Fitting a minibinder to Immunity protein 50

The site on Immunity protein 50 posed a problem of mixed chemistry. Its nonpolar side chains, which favor burial, lay among charged groups and exposed backbone, which need water or a polar partner. A binder had to cover the first kind of surface without stranding the second. The structures and binding outcomes described here all came from computation, and none from experiment.

Target sequence: MNIIDQIQRNIFLEKIFPEGLDSNLLIGNLDLRLDGNLLVDIHTLQKPHIEIPKWGIWNKDYNVIVIKILCSGLSDMHITNWMGNKFSGVNFIYKNNRYIISSKEANSSVSITCSGLIFQECSTYIME

Starting binder, 82 residues: MKEVKEAIEILEAFLELYAKAVGKNPPLAKAIAKSFKATAKYARKALKKYPPNDPESRAAKEKIESFIQAMKMFGVDEKELN

Folding the sequences together gives this model.
């Protein structure tokens, strides 16, 4: 499933990833709010389709794009061995009127279930 | 809601032009951003004439806000959009 199609306010994401987001992603920082919303940082190693002047030069000034998404109506979250979390195959599933974002490695897993996904912003950094 | 939908089409056109101009032709990018701002302001005002709980009105509002967010992400100064 192409997650970008499921994200509200996604026009910028469609422009930089017109063929969708590949599955080799990192589920990064999680900001769990008392109101039941979760801010999730999704990191991608994918080169944007178009140049974004304020980000500088791909593979010189940045090589990771961080997509901040608001997960509204959070209903379930499971995390095992957070410190083992790394870039891996991340799945996006729509089932029973819920979005499920999950990754699973041998001894590490993250699963997030919510009712809505809303694009907030992107940021960038350079990873060795 | 014809006028709101037409304004949304114009916002899309300006976004496409802005994406091509930014970083390559700063005076053109600035002019496009100014035109986008005027169109977005018109679209928001025109949308207020319609019931806010109507599904068509909510969809239009979300589309307008998504185009504004995209302009911000391409690098337009927030002052140029206000």
């Amino acid at each position: 499933m192409n997650i970008i199609d499921q994200i509200q306010r996604n026009i910028f994401l469609e422009k930089i990833f017109p063929e969708g987001l590949d599955s080799n992603l990192l589920i990064g920082n999680l900001d769990l709010r008392l109101d039941g919303n979760l801010l999730v940082d999704i990191h991608t190693l994918q080169k944007p389709h178009i140049e974004i002047p304020k980000w500088g030069i791909w593979n010189k000034d940045y090589n990771v794009i961080v997509i901040k998404i608001l997960c509204s109506g959070l209903s379930d979250m499971h995390i095992t061995n957070w410190m083992g979390n790394k870039f891996s195959g991340v799945n996006f599933i729509y089932k029973n009127n819920r979005y499920i974002i999950s990754s699973k490695e041998a001894n590490s897993s993250v699963s997030i279930t919510c009712s809505g996904l809303i694009f907030q912003e992107c940021s960038t950094y350079i990873m060795e | 809601m014809k006028e709101v939908k037409e304004a949304i089409e114009i916002l899309e056109a300006f976004l496409e032009l802005y994406a091509k101009a930014v970083g390559k032709n700063p005076p053109l990018a600035k002019a496009i951003a100014k035109s986008f701002k005027a169109t977005a302001k018109y679209a928001r005002k025109a949308l207020k004439k319609y019931p806010p709980n109507d599904p068509e009105s909510r969809a239009a509002k979300e589309k307008i806000e998504s185009f504004i967010q995209a302009m911000k992400m391409f690098g337009v100064d927030e002052k140029e959009l206000n």

In the starting model, the binder's third helix supplied most of the interface. Its F67, A70, M73 and F74 covered a nonpolar patch formed by target I11, F12, I50, I52 and F119. Binder S66 and Q69 hydrogen-bonded to target backbone, while binder E16 and E62 formed salt bridges with target K15 and R9, respectively. Each trial edited the best design so far, called the template.

The first trial made the edit A70Y, which the model suggested would severely hinder recognition of the target. The alanine, in helix 3, had rested against target I11 and F12, and with tyrosine there was no reliable bound structure. The helix probably lay too close to the target here to admit a ring.

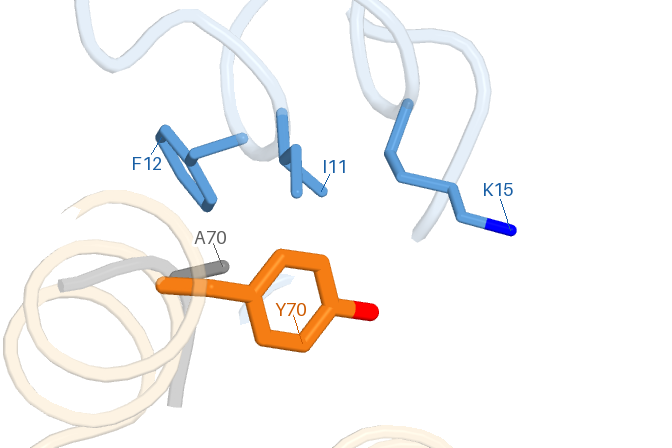
Close-up of A70Y with target I11, F12 and K15, showing the old side chain in gray, the new one in orange and target residues in blue. Throughout, dashed lines are the polar contacts of just the one model drawn; the text follows the consensus of the predictions, so the two can differ.

Checked in silico, L15V with E65A looked like a downgrade. Binder L15, in helix 1, had grazed target I11 and K15, whereas valine reached only I11. Binder E65, in helix 3, had lain against target R9, which alanine hardly met. Both edits trimmed the interface, and one removed an acid beside an arginine, but their effects could not be separated.

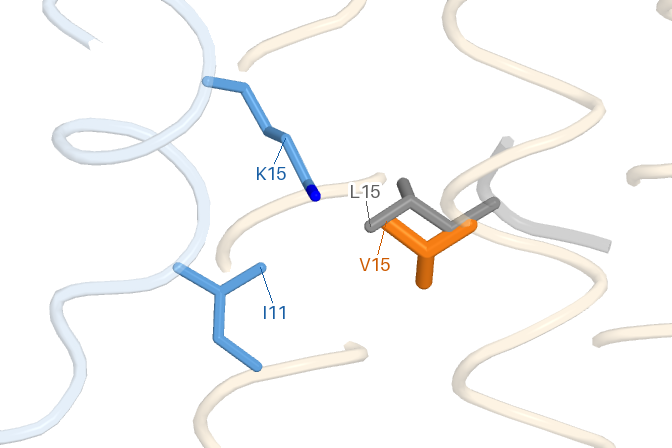
The binder edit L15V beside target I11 and K15.

Against the template, F67W was predicted to bind more weakly. Tryptophan kept this helix 3 position's contact with target I11 and added K15, which binder L15 now also leaned on. However, the backbone hydrogen bond from binder K72 to target K54 disappeared. The larger ring may have shifted the helix, gaining contact in one place at a cost in another.

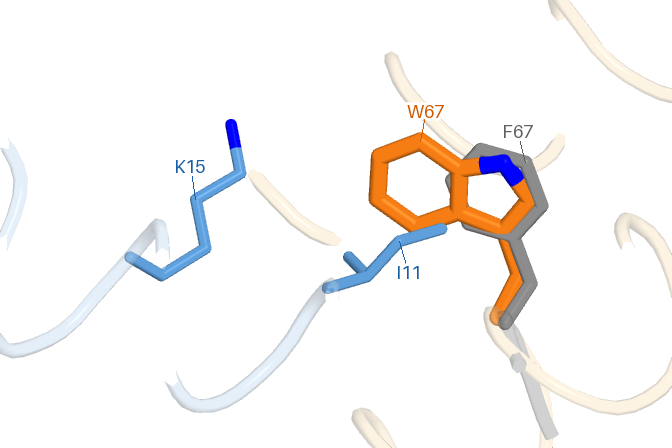
The edit F67W beside target I11 and K15.

Predicted binding under F67V with A70Y was greatly impaired. The original residues had both touched target I11, and the variant yielded no trustworthy complex. Shrinking a neighbor thus failed to rescue the tyrosine. Since A70Y had done similar damage alone, the trial said little about valine at position 67.

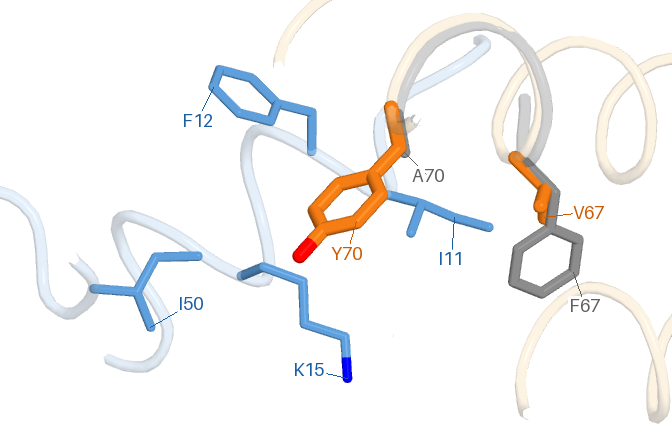
The edits A70Y and F67V with target I11, F12, K15 and I50.

The variant carrying E62H and F74A, modelled with the target, seemed a far weaker binder. It could not be placed with confidence. At one end of helix 3, histidine replaced the acid paired with target R9; at the other, alanine replaced a ring covering target F12, I50 and I52. Either loss, or both, could have been responsible.

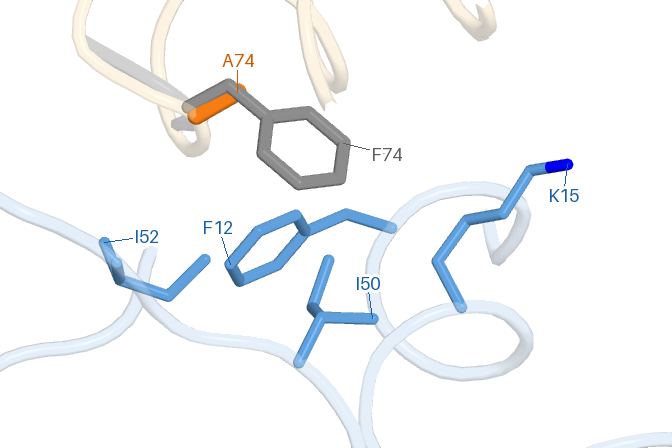
The edit F74A with target F12, K15, I50 and I52.

With A19I, computed binding moved sharply upward. The alanine, in helix 1, had made no lasting contact, but isoleucine reached target I50. Its branched hydrocarbon probably filled spare room at the edge of the nonpolar patch, letting helix 1 share in the burial. This variant became the template.

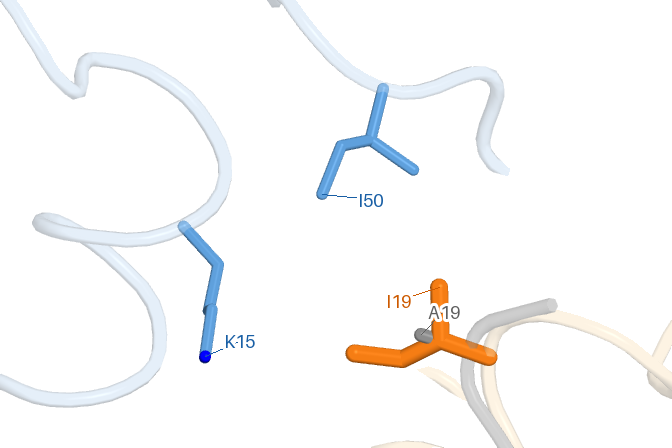
The edit A19I beside target K15 and I50.

The model suggested that V22W would greatly hinder recognition. The valine, in the loop after helix 1, had sat against target P53, and tryptophan touched both P53 and I52. Aromatic rings often pair well with proline, so the contacts did not explain the loss. The loop may have accommodated the bulk poorly.

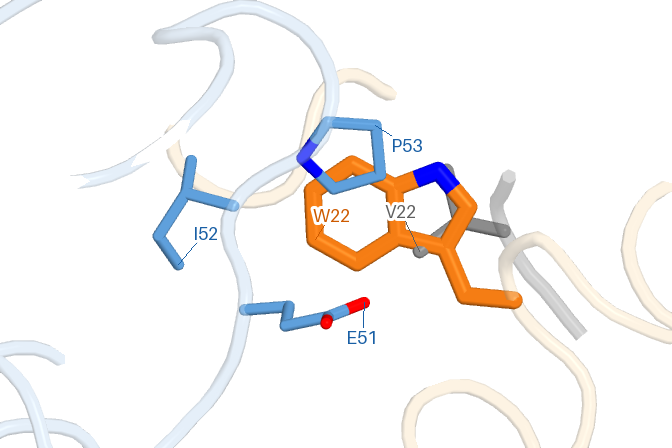
The edit V22W beside target E51, I52 and P53.

In silico, G23W looked like a step down. Glycine in the same loop had only brushed target P53, while tryptophan lay against E51 and P53. Again, added contact brought no predicted benefit. Glycine permits backbone angles that other residues resist, and the loop may have depended on that freedom.

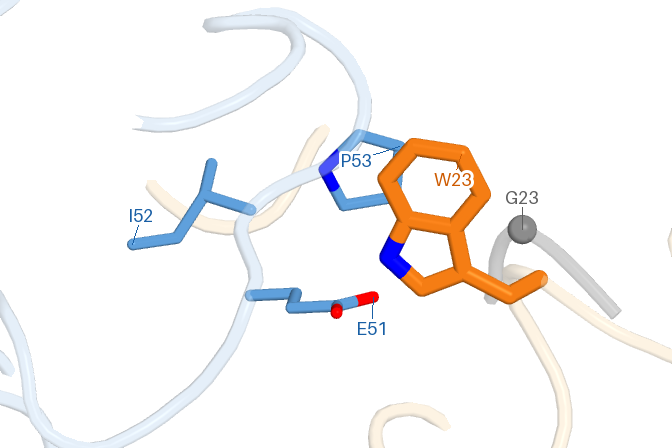
The edit G23W beside target E51, I52 and P53.

Compared with the template, V22I with Q69E was computed to be weaker. Isoleucine preserved the loop's contact with target P53. In helix 3, glutamine had covered target F119 and hydrogen-bonded to the backbone of Q120, whereas glutamate merely skimmed Q120. A charge may have been ill suited to covering the F119 ring, although the isoleucine could also have contributed.

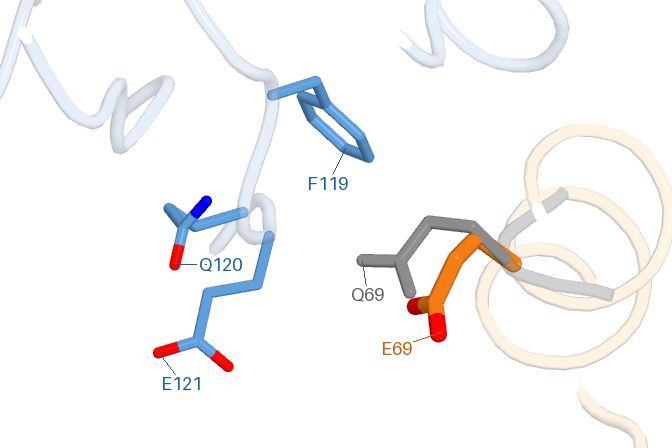
The edit Q69E beside target F119, Q120 and E121.

Binding under I19F with A70V was predicted to be severely impaired. Phenylalanine met target K15 instead of I50, and valine kept target I11 but lost F12. Binder E65 and S66 also came away from target R9, and S66 lost its hydrogen bond to the N10 backbone. These wider changes suggested that extra bulk had unseated helix 3, without showing which edit was responsible.

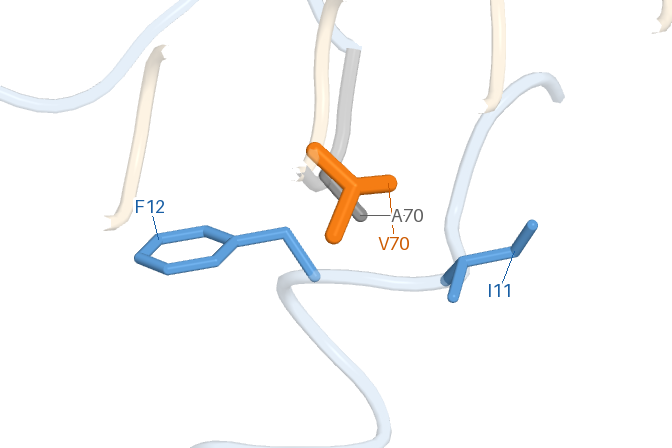
The edit A70V beside target I11 and F12.

Modelled in the complex, the variant with M73E and F74I appeared to be a stronger binder. Like methionine, E73 lay against target F12, F119 and E121 and kept a backbone hydrogen bond to K54, but it exchanged nonpolar contact with C122 for a hydrogen bond to that residue's backbone. The template's F74 had touched target F12, K15, I16, I50 and I52, while isoleucine retained only F12.

An exposed strand NH is a good partner for a carboxylate, and the smaller residue at 74 may have fitted more easily now that binder I19 covered target I50. Neither edit was tested alone, and both passed into the template.

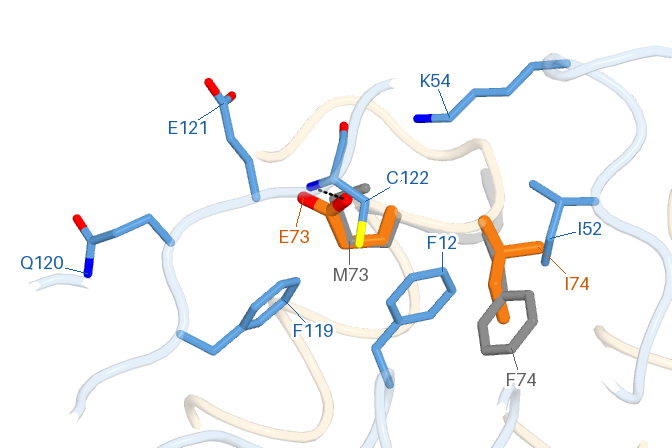
The edits M73E and F74I with target F12, I52, K54, F119, Q120, E121 and C122.

For D77E, computed binding showed no clear movement either way. Neither acid made sustained contact with the target from this loop after helix 3, so an extra methylene with the same charge presumably altered little. The template kept D77.

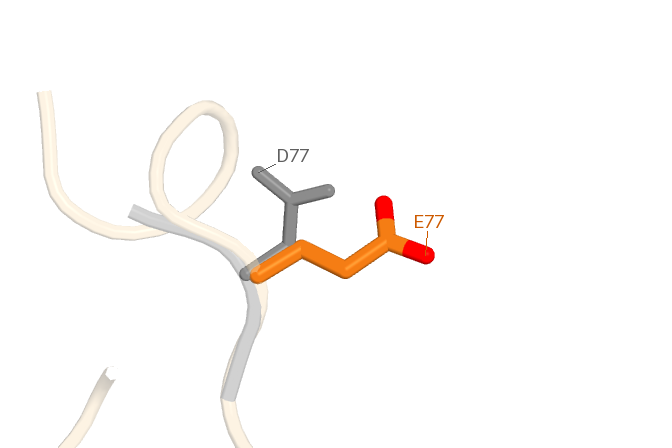
The edit D77E, with no target residue near enough to be drawn.

The model suggested that S66Y would severely hinder recognition. The serine, in helix 3, had nestled against target R9 and I11 and hydrogen-bonded to the backbone of N10 and I11. With tyrosine, no dependable bound arrangement emerged. Although both residues carry a hydroxyl, tyrosine holds it beyond a rigid ring, probably much too far out for so close an approach.

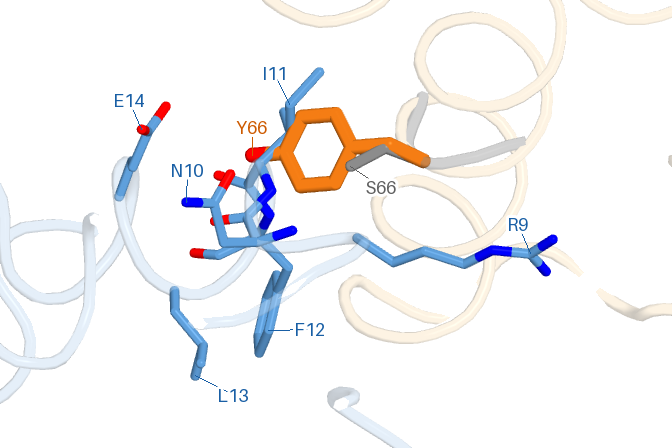
The S66Y variant laid onto the template's pose, with target R9, N10, I11, F12, L13 and E14.

Checked on its own in silico, I19F looked like a major downgrade. Isoleucine and phenylalanine both touched target K15 and I50, so the contacts offered no explanation. Shape probably mattered, with a flat ring fitting poorly where a branched chain had fitted well. The result also suggested that I19F could have accounted for the earlier loss alongside A70V.

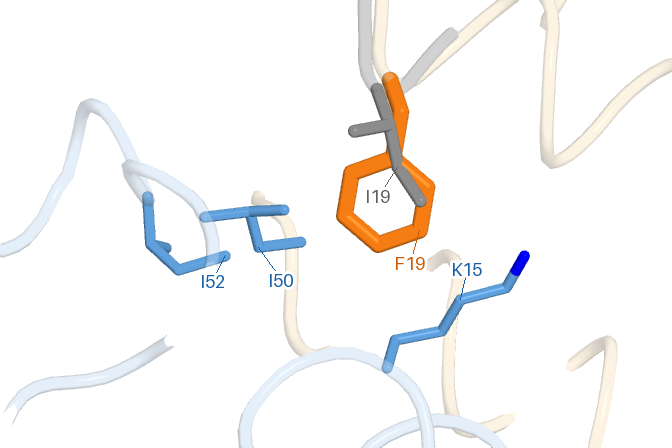
The edit I19F beside target K15, I50 and I52.

Against the template, Q69L was predicted to bind more strongly. Leucine stayed against target F119 but gave up the hydrogen bond to the Q120 backbone. Elsewhere, binder S66 gained a hydrogen bond to the backbone of target R9, and binder E73 sat close to the like charge of target E121. Nonpolar cover for F119 apparently outweighed the costs, consistent with the earlier weakening when Q69E was present. The edit joined the template.

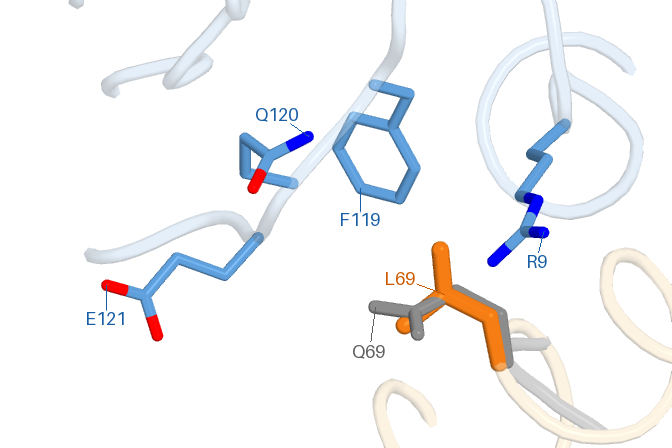
The edit Q69L beside target R9, F119, Q120 and E121.

Predicted binding under S35A was essentially preserved. This position lay in helix 2, where neither serine nor alanine engaged the target consistently, so the hydroxyl apparently contributed little to recognition. The template kept S35.

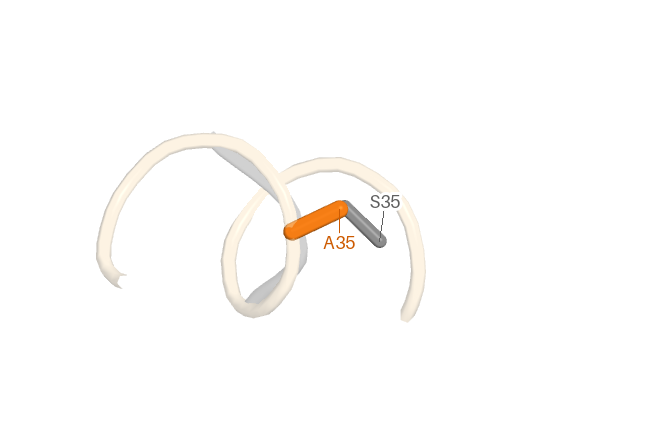
The edit S35A, with no target residue within drawing range.

The E62R variant, modelled with the target, seemed a weaker binder. The glutamate's salt bridge with target R9 gave way to a glancing contact between the new arginine and target Q8. Binder L69 now met R9, but binder E65 lost its contact there and S66 lost its hydrogen bond to the R9 backbone. Reversing the charge probably turned attraction into repulsion and disturbed the neighboring contacts. The edit was not kept.

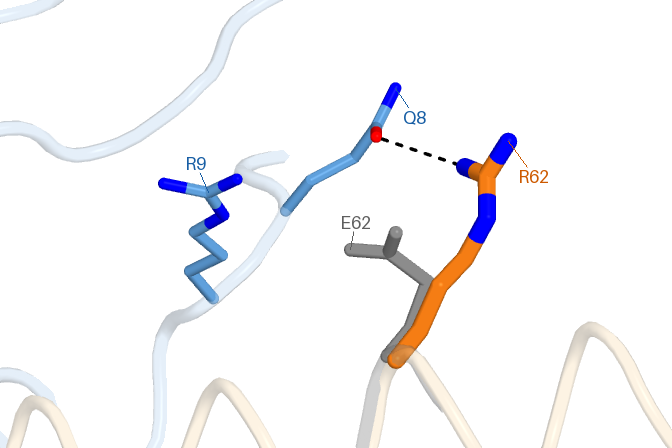
The edit E62R beside target Q8 and R9.

The best design overall carried A19I, Q69L, M73E and F74I. Its interface was modelled with confidence, and it was predicted to bind far better than the starting design.

Final binder: MKEVKEAIEILEAFLELYIKAVGKNPPLAKAIAKSFKATAKYARKALKKYPPNDPESRAAKEKIESFILAMKEIGVDEKELN

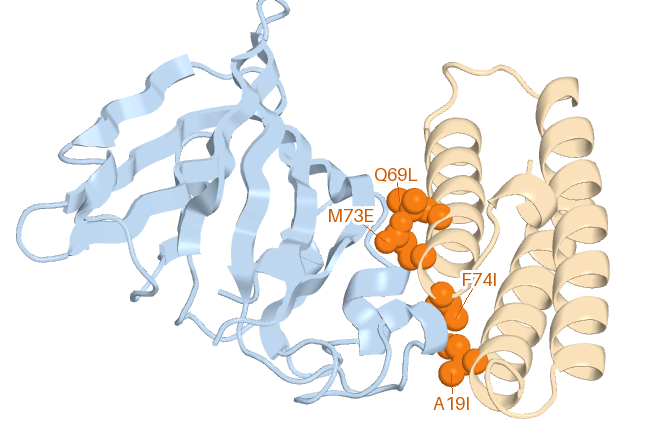
The whole final complex, with the target in pale blue, the binder in pale orange and the side chains that differ from the start as orange spheres.

Taken together, the predictions favored a closely seated helix 3 with small residues where it came nearest the target: serine at binder position 66 to hydrogen-bond to the backbone from R9 to I11, and alanine at 70 against I11 and F12. Around them, they favored nonpolar side chains of the appropriate size and shape, with isoleucine at 19 for target I50, leucine at 69 for F119, phenylalanine at 67 for I11 and valine at 22 for P53. Glutamate at 73, bonded to the target's C122 backbone, and isoleucine at 74, against F12, were supported as a pair. An acid at 62 suited target R9, while the salt bridge between binder E16 and target K15 remained in the final model but was never tested.

The predictions disfavored tyrosine at binder positions 66 and 70, phenylalanine at 19, tryptophan at 22, 23 and 67, and a positive charge at 62. Conservative edits at 35 and 77, away from the interface, made little difference. In these models, the target favored well-fitted aliphatic groups and polar partners for its backbone over larger rings that simply touched more surface.